# Antibody interface replacements against a Stenotrophomonas DUF4224 protein

The target was a DUF4224 domain-containing protein from Stenotrophomonas.

Target sequence: MTTPERRKPIDPAVLREGLSAEQRQTVDTLEQFGWQLRFVRRPIFRDAVPVLYDRAGQRYVVVQADGTLDESQTLTIRP

Starting antibody Fv, numbered sequentially along each chain: VH: QVQLQESGPGLVKPSQTLSLTCSFSGFGLSDDDYNAGWIRQPSGKGLEWLAYILSDDGTYYNPSLKSRLTISKDTSKNQVSLKITSVTAADTAVYFCARIHILTFDYWGQGTLVTVSS VL: DIQMTQSTSSLSASVGDRVTITCRASQRINALLAWYQQKPGKAVKLLIYYGNRLQSGVPSRFSGSGSGTDYTLTISSLQQEDFATYFCQQGLSPFSTFGQGTKLEIK

Predicted starting complex, target first:
Amino acid sequence: MTTPERRKPIDPAVLREGLSAEQRQTVDTLEQFGWQLRFVRRPIFRDAVPVLYDRAGQRYVVVQADGTLDESQTLTIRP
Amino acid sequence: QVQLQESGPGLVKPSQTLSLTCSFSGFGLSDDDYNAGWIRQPSGKGLEWLAYILSDDGTYYNPSLKSRLTISKDTSKNQVSLKITSVTAADTAVYFCARIHILTFDYWGQGTLVTVSS
Amino acid sequence: DIQMTQSTSSLSASVGDRVTITCRASQRINALLAWYQQKPGKAVKLLIYYGNRLQSGVPSRFSGSGSGTDYTLTISSLQQEDFATYFCQQGLSPFSTFGQGTKLEIK
Repeated sequence: MTTPERRKPIDPAVLREGLSAEQRQTVDTLEQFGWQLRFVRRPIFRDAVPVLYDRAGQRYVVVQADGTLDESQTLTIRP
Repeated sequence: QVQLQESGPGLVKPSQTLSLTCSFSGFGLSDDDYNAGWIRQPSGKGLEWLAYILSDDGTYYNPSLKSRLTISKDTSKNQVSLKITSVTAADTAVYFCARIHILTFDYWGQGTLVTVSS
Repeated sequence: DIQMTQSTSSLSASVGDRVTITCRASQRINALLAWYQQKPGKAVKLLIYYGNRLQSGVPSRFSGSGSGTDYTLTISSLQQEDFATYFCQQGLSPFSTFGQGTKLEIK
């Protein structure tokens, strides 16, 4: 089978690369409750920072390296 | 202000279907970061989660009861309902509805007692 | 599934006392833990979420702490209205589970 290479920026499996076990558990639970993992910040030499949005895309939560949540809406997010 | 109110039959005979309704005020069930659920408490016992319904109509059920449970919502009435089929005395409990906000039950109703008895 | 254990089922205390209630999870739960207050005939109240965050409208004498598997609810100076049953709940699993409850009674 030939799989076309689409130059899309985000495959859900790629988004999970490098997340801690604690982050994966929390992300998985949030996704089961309808939150969408949209991007992961990957600062150089620092833990990945997964960010999930509600279904309307208006509010988000951040899953910290230890799997805890931050819902403060304080990230600077580029559209 | 957020309020939840359960409504139920009080008394149900064994083998019948128990129907419960929860009415919400102070927020809408279609709000994206709010979901709803049902929890029950048999007399003198702990809390047992029963079901969730999500803003996108997704549903989750406690595996120990899932074949007997149906959760639904009517967003136009701002209501959530739960049905439990084939009830027995083990289903006698106080039934609570609650709002779910990011993995916690942030507001609960006062509860309604349902007794299953002949 | 994740079992939540409150080893103390009943606790006696006097107004003004500092009270601690403990909760242990059968696995690490990433501080996705909430504390609830239950009084007969009343709606259950959320007190603490995410292990240590105080819910709006809850008096500051309530606090939560802990990490991993071990969590604590503290009431720094017990008031008459605080005599109730307290439950912990984990939110890491979609299959929510609660501790058995700790009843706080007047000494």

All structures and binding outcomes described here were computed, not measured in experiments.

## The CDR3 loops and light-chain contacts with the target helix

The first design, heavy I102M + light L92N, was predicted to destabilize the complex severely relative to the starting antibody, which remained the template. Heavy Ile102 in CDR-H3 had rested against target Trp35, Val61 and Glu71. Light Leu92 in CDR-L3 had lain against target Gln25, with a backbone hydrogen bond to target Thr29. The variant could not be placed reliably on the target. Both replacements removed a branched nonpolar side chain from a contact, and either could have been responsible.

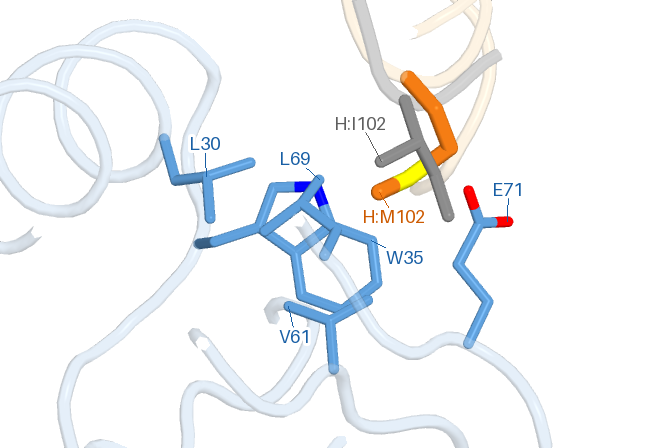
Heavy I102M near target Trp35, Val61 and Glu71, with the old side chain in gray, the new one in orange and target residues in blue. Only one of the repeated predictions is pictured each time, with dashes for its possible hydrogen bonds; the text counts only contacts that most of the models share.

Light L32V left the predicted stability about the same and was not kept. In CDR-L1, light Leu32 had spanned target Thr26 on the helix and Leu69 on a strand. The shorter valine only grazed target Leu69, and heavy Asp32 lost its packing against target Asp54. A smaller nonpolar residue seemed tolerable here but offered no gain.

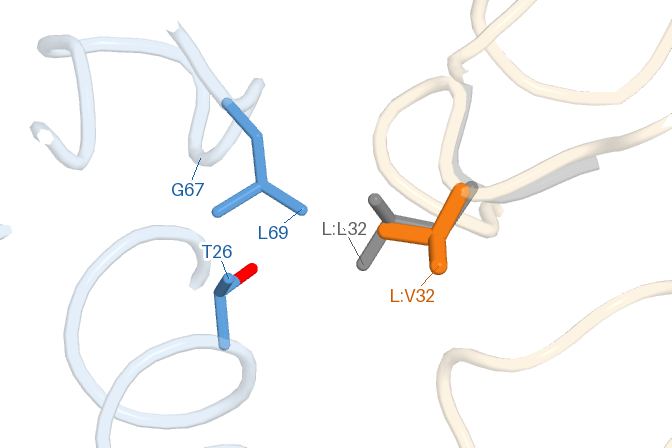
Light L32V beside target Thr26, Gly67 and Leu69.

Heavy D56I + light L32D was predicted to destabilize the complex greatly and was dropped. Heavy Asp56 in CDR-H2 had sat against target Arg55, and light Leu32 against target Thr26 and Leu69. No dependable binding geometry emerged for the variant. Removing an acid beside an arginine may have hurt, as may putting a charge against a leucine, but the design did not separate these effects.

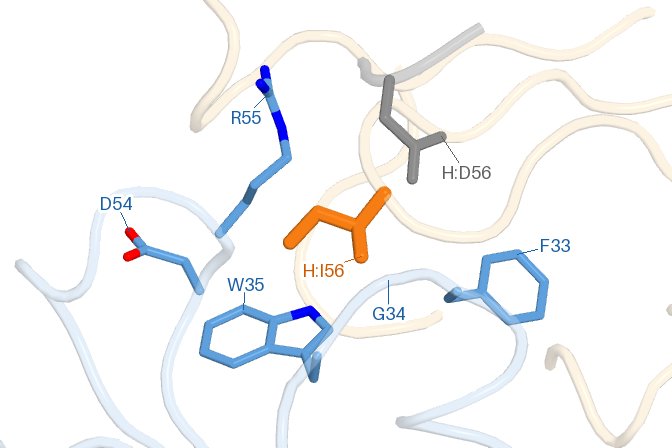
Heavy D56I, overlaid on the template's pose, near target Trp35, Asp54 and Arg55.

For light L32Y + P94Q, the prediction was a strongly destabilized complex, so the template stood. Light Pro94 had contacted target Gln32 and Phe33, farther along the helix than the site of light Leu32. The new contacts were uncertain because the variant had no well-defined placement. Tyrosine may have been too bulky between target Thr26 and Leu69, or glutamine too polar for the target's phenyl ring.

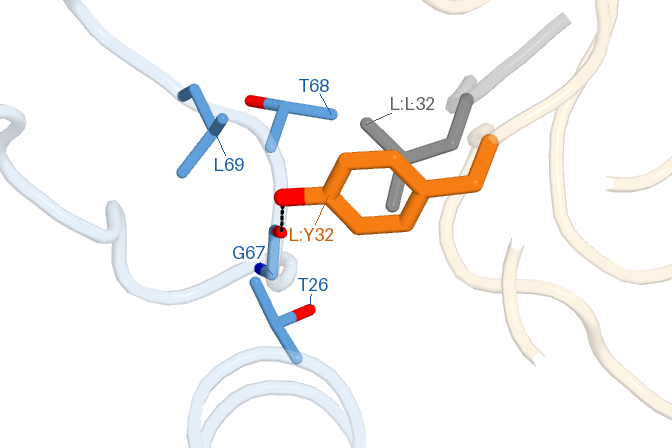
Light L32Y with target Thr26, Gly67, Thr68 and Leu69.

Light N30Y was predicted to destabilize the complex sharply and was discarded. Light Asn30 had hydrogen-bonded to target Thr26 and the backbone of target Glu22, while fitting against target Glu22 and Gly67. With tyrosine, the model found no convincing way to dock. This single replacement suggested that the site suited a compact amide whose hydrogen bonds a large ring could not reproduce.

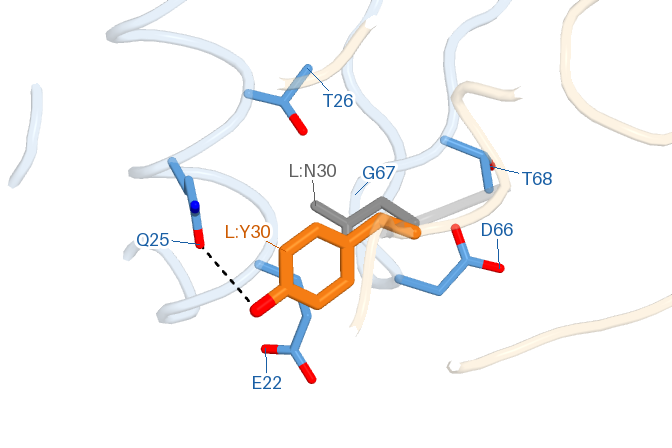
Light N30Y among target Glu22, Gln25, Thr26 and Gly67.

The next design, light G91Y, was predicted to destabilize the complex and was not adopted. Light Gly91 in CDR-L3 had only brushed target Thr29, and tyrosine did no more, while heavy Asp32 lost its packing against target Asp54. The contacts explained little here, although the ring may have strained a loop that relied on glycine's small size or flexibility.

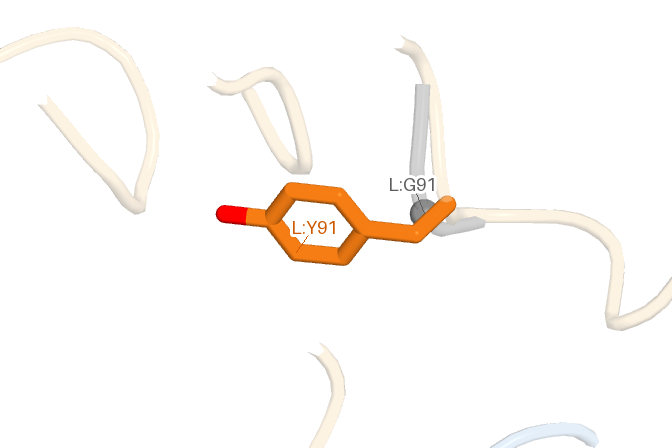
Light G91Y, with no target residue near enough to be drawn.

Heavy L54M + light N30S destabilized the modelled complex, leaving the template unchanged. Heavy Leu54 had been one of several side chains around target Phe33, and light Asn30 had held the helix at target Glu22 and Thr26. The variant's position was too uncertain to assign contacts. Serine may have been too short to keep the amide's hydrogen bonds, though a poorer fit of methionine was also possible.

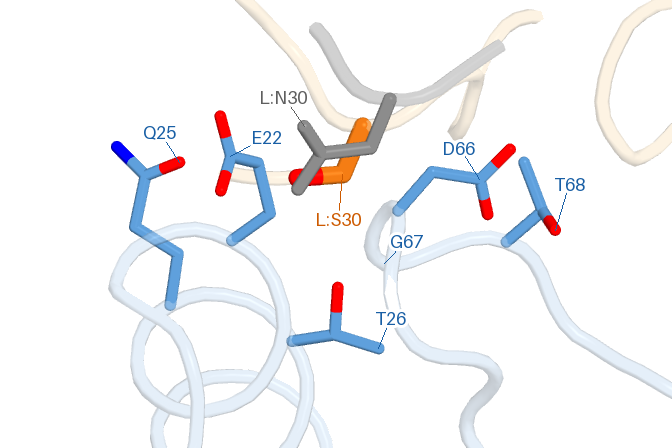
Light N30S near target Glu22, Gln25, Thr26 and Gly67.

## The target's Arg59 strand and Phe33 patch

Heavy D57G + H101F was predicted to stabilize the complex and became the template. Heavy position 57 made no lasting target contact as either aspartate or glycine. In CDR-H3, heavy His101 had only skimmed target Glu71, whereas phenylalanine lay against target Arg59, whose flat guanidinium group and aliphatic stem suit an aromatic neighbor.

The surroundings shifted too. Heavy Asp33 gained packing against target Arg59, light Tyr49 hydrogen-bonded to target Glu71, and light Arg53 to the backbone of target Leu69. Heavy Ile102 drew away from target Glu71, and light Leu32 from target Thr26. The phenylalanine offered the more visible explanation, but an indirect effect of the glycine could not be excluded.

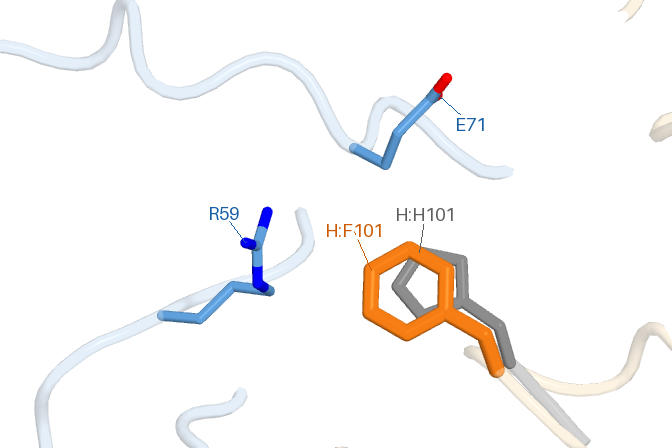
Heavy H101F with target Arg59 and Glu71.

On that template, light P94I was predicted to stabilize the complex and was carried forward. Light Pro94 by then contacted only target Phe33, while isoleucine reached both target Gln32 and Phe33. Light Leu32 also regained target Thr26. The branched hydrocarbon probably covered this end of the helix better than the compact proline ring.

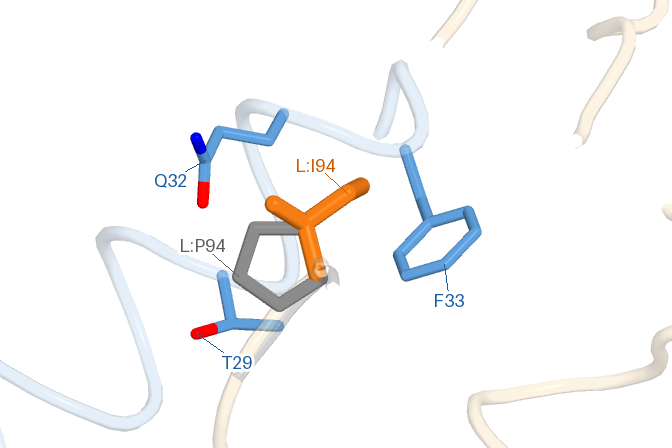
Light P94I beside target Thr29, Gln32 and Phe33.

Heavy I100W + light L92N brought a large predicted destabilization and was set aside. Tryptophan pressed against target Phe33, which heavy Ile100 had scarcely reached. Light Asn92 stayed against target Gln25 and added a hydrogen bond to it, but lacked the backbone bond that leucine had made to target Thr29. Packing was also lost between heavy Tyr60 and target Gln32, and between heavy Leu103 and target Thr29. The local gains apparently came at the expense of the wider fit along the helix. Light L92N had now appeared in two strongly disfavored designs, though never alone.

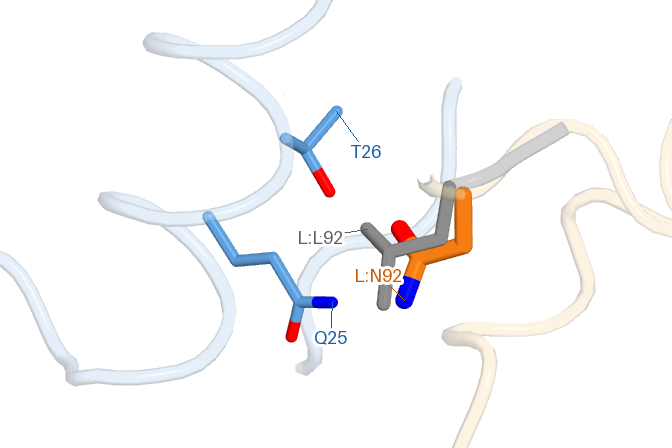
Light L92N with target Gln25 and Thr26.

## The target's Asp54–Arg55 loop and the light-chain rim

With heavy D56Q + light A31H, predicted stability was essentially unchanged, and the template was retained. Heavy Asp56 had by this stage formed a salt bridge with target Arg55, and glutamine substituted a hydrogen bond while preserving the packing. Light His31 settled against target Thr68, which alanine had hardly met. However, heavy Ser55 lost its hydrogen bond to target Arg55, and heavy Asp32 came near the like-charged target Asp54. Gains and losses may have cancelled.

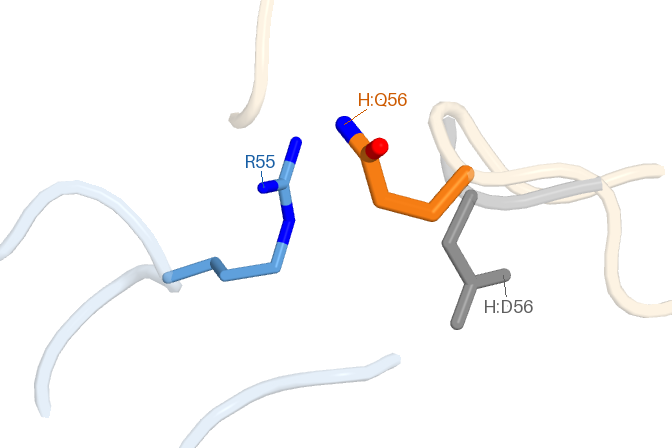
Heavy D56Q next to target Arg55.

Light G91N + I94T was predicted to destabilize the complex and went no further. Light Asn91, like glycine, made only marginal contact with target Thr29, and light Thr94 still met target Gln32 and Phe33, so the contacts did not account for the result. Threonine may have offered too little nonpolar surface, or the loop may have needed its glycine, as light G91Y had suggested.

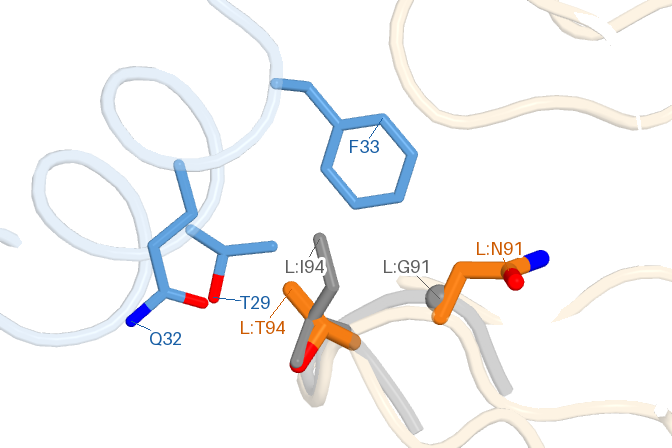
Light G91N + I94T near target Thr29, Gln32 and Phe33.

Heavy D33Y + light R28V made no appreciable difference to predicted stability and was not kept. Heavy Asp33 in CDR-H1 had formed a salt bridge with target Arg59 while sitting close to the acidic target Asp54. Tyrosine gave up both the attraction and the repulsion, staying against those residues and reaching target Trp35. Neighboring heavy Asp32 approached target Asp54 and hydrogen-bonded to the backbone of target Arg55. Light Val28 lost the arginine's faint contact with target Glu22. Overall, this looked like an even exchange of charge interactions for packing.

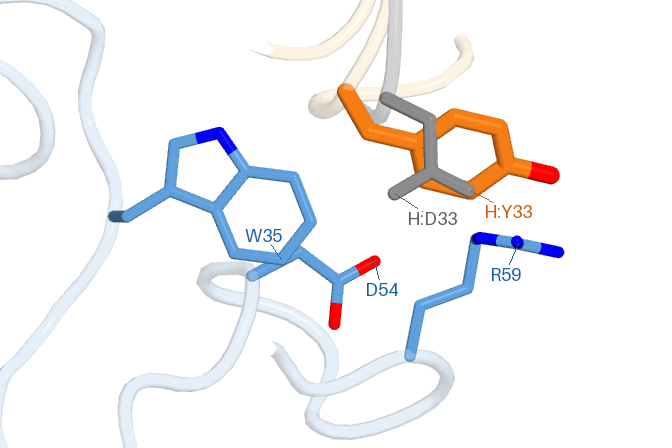
Heavy D33Y with target Trp35, Asp54 and Arg59.

## CDR-H3 between target Phe33 and Glu71

Heavy I100V + T104R was predicted to stabilize the complex, and both replacements entered the template. Heavy Val100, like isoleucine, only brushed target Phe33. Heavy Thr104 had had no steady partner, but the long, positive arginine formed a salt bridge with target Glu71. That glutamate also regained packing from heavy Ile102 and took a hydrogen bond from light Tyr50 in place of light Tyr49. Heavy Asp32 lost packing against target Arg55, as did heavy Leu103 against target Thr29. The salt bridge was a plausible source of the gain, although neither replacement was tested alone.

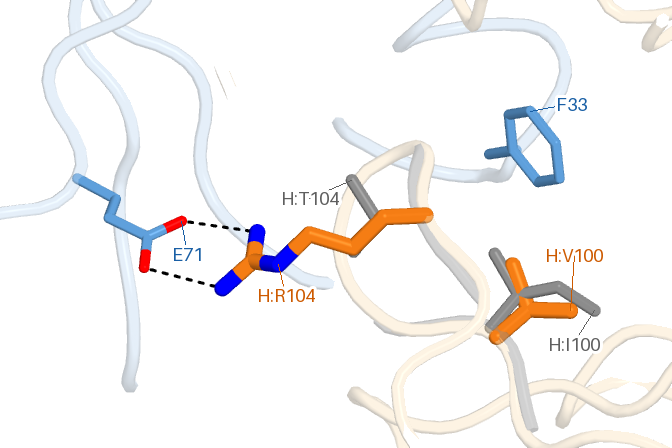
Heavy I100V + T104R with target Phe33 and Glu71.

Heavy R104Q + light I94H was predicted to destabilize the complex severely and was rejected. Neutral heavy Gln104 lost the salt bridge to target Glu71 and found no other partner. Light His94 only skimmed target Gln32 and Phe33, where isoleucine had fitted closely. Heavy Ile102 came away from target Val61 and Glu71, though heavy Asp32 recovered its contact with target Arg55. Two separate patches loosened together, so the cost could not be assigned to either one.

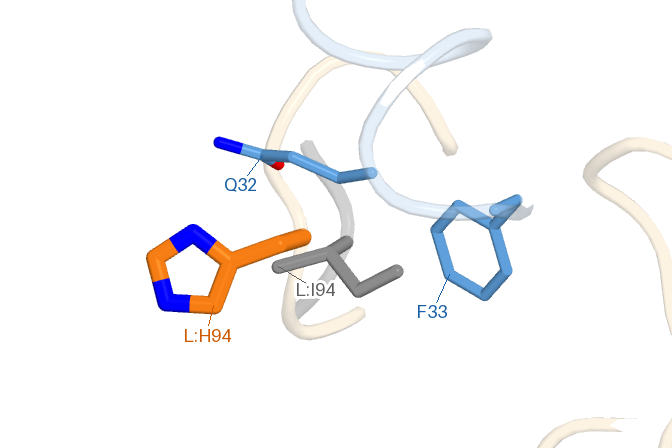
Light I94H beside target Gln32 and Phe33.

Heavy D56G + V100L was predicted neither to stabilize nor to destabilize the complex noticeably, and the template stayed. Heavy Gly56 gave up the salt bridge and nearly all contact with target Arg55, while heavy Leu100 reached target Phe33 more fully than valine had. Heavy Asp32 moved against target Asp54 and Arg55, bringing two acids close together. The added packing may have offset the poorer electrostatics.

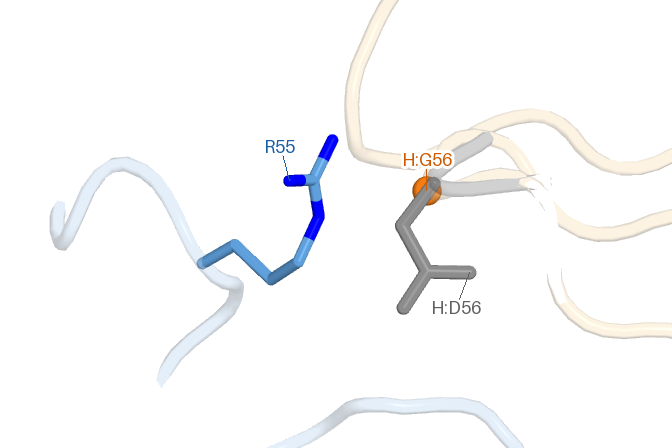
Heavy D56G next to target Arg55.

## The whole interface

The best design overall carried heavy D57G + I100V + H101F + T104R and light P94I. It was predicted to form a far more stable complex than the starting antibody, and its interface was modelled with confidence.

Final sequence: VH: QVQLQESGPGLVKPSQTLSLTCSFSGFGLSDDDYNAGWIRQPSGKGLEWLAYILSDGGTYYNPSLKSRLTISKDTSKNQVSLKITSVTAADTAVYFCARVFILRFDYWGQGTLVTVSS VL: DIQMTQSTSSLSASVGDRVTITCRASQRINALLAWYQQKPGKAVKLLIYYGNRLQSGVPSRFSGSGSGTDYTLTISSLQQEDFATYFCQQGLSIFSTFGQGTKLEIK

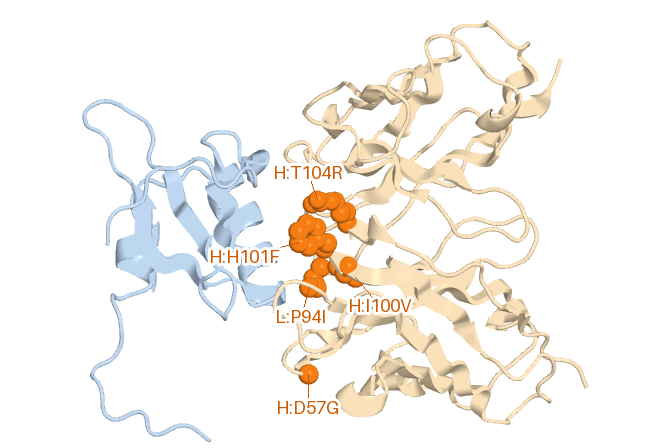
The whole final complex, with the target in pale blue, the binder in pale orange and side chains that differ from the start as orange spheres.

Along the target helix, the predictions favored nonpolar and aromatic cover for target Phe33, supplied by heavy Tyr52, Leu54 and Leu103 and light Ile94, with heavy Tyr60 hydrogen-bonded to the backbone of target Gln32. Single replacements gave the clearest guidance: isoleucine over proline at light 94, a compact hydrogen-bonding asparagine over tyrosine at light 30, and glycine over tyrosine at light 91. Light 32 accepted leucine or valine beside target Leu69, and light 92 was best left as leucine against target Gln25.

On the target's strands and loops, the favored combination placed an aromatic heavy Phe101 against target Arg59, a branched heavy Ile102 against target Trp35 and Val61, and a positive heavy Arg104 with light Tyr50 at target Glu71. Acids at heavy 33 and 56 paired with target Arg59 and Arg55, but appeared replaceable when other contacts compensated. Aliphatic residues of several sizes were tolerated at heavy 100.

The predictions argued most directly against tyrosine at light 30 or 91. With less certainty, because the replacements came in pairs, they also disfavored charge or bulk at light 32, polar residues at light 92 or 94, methionine at heavy 54 or 102, tryptophan at heavy 100, and loss of the positive charge at heavy 104.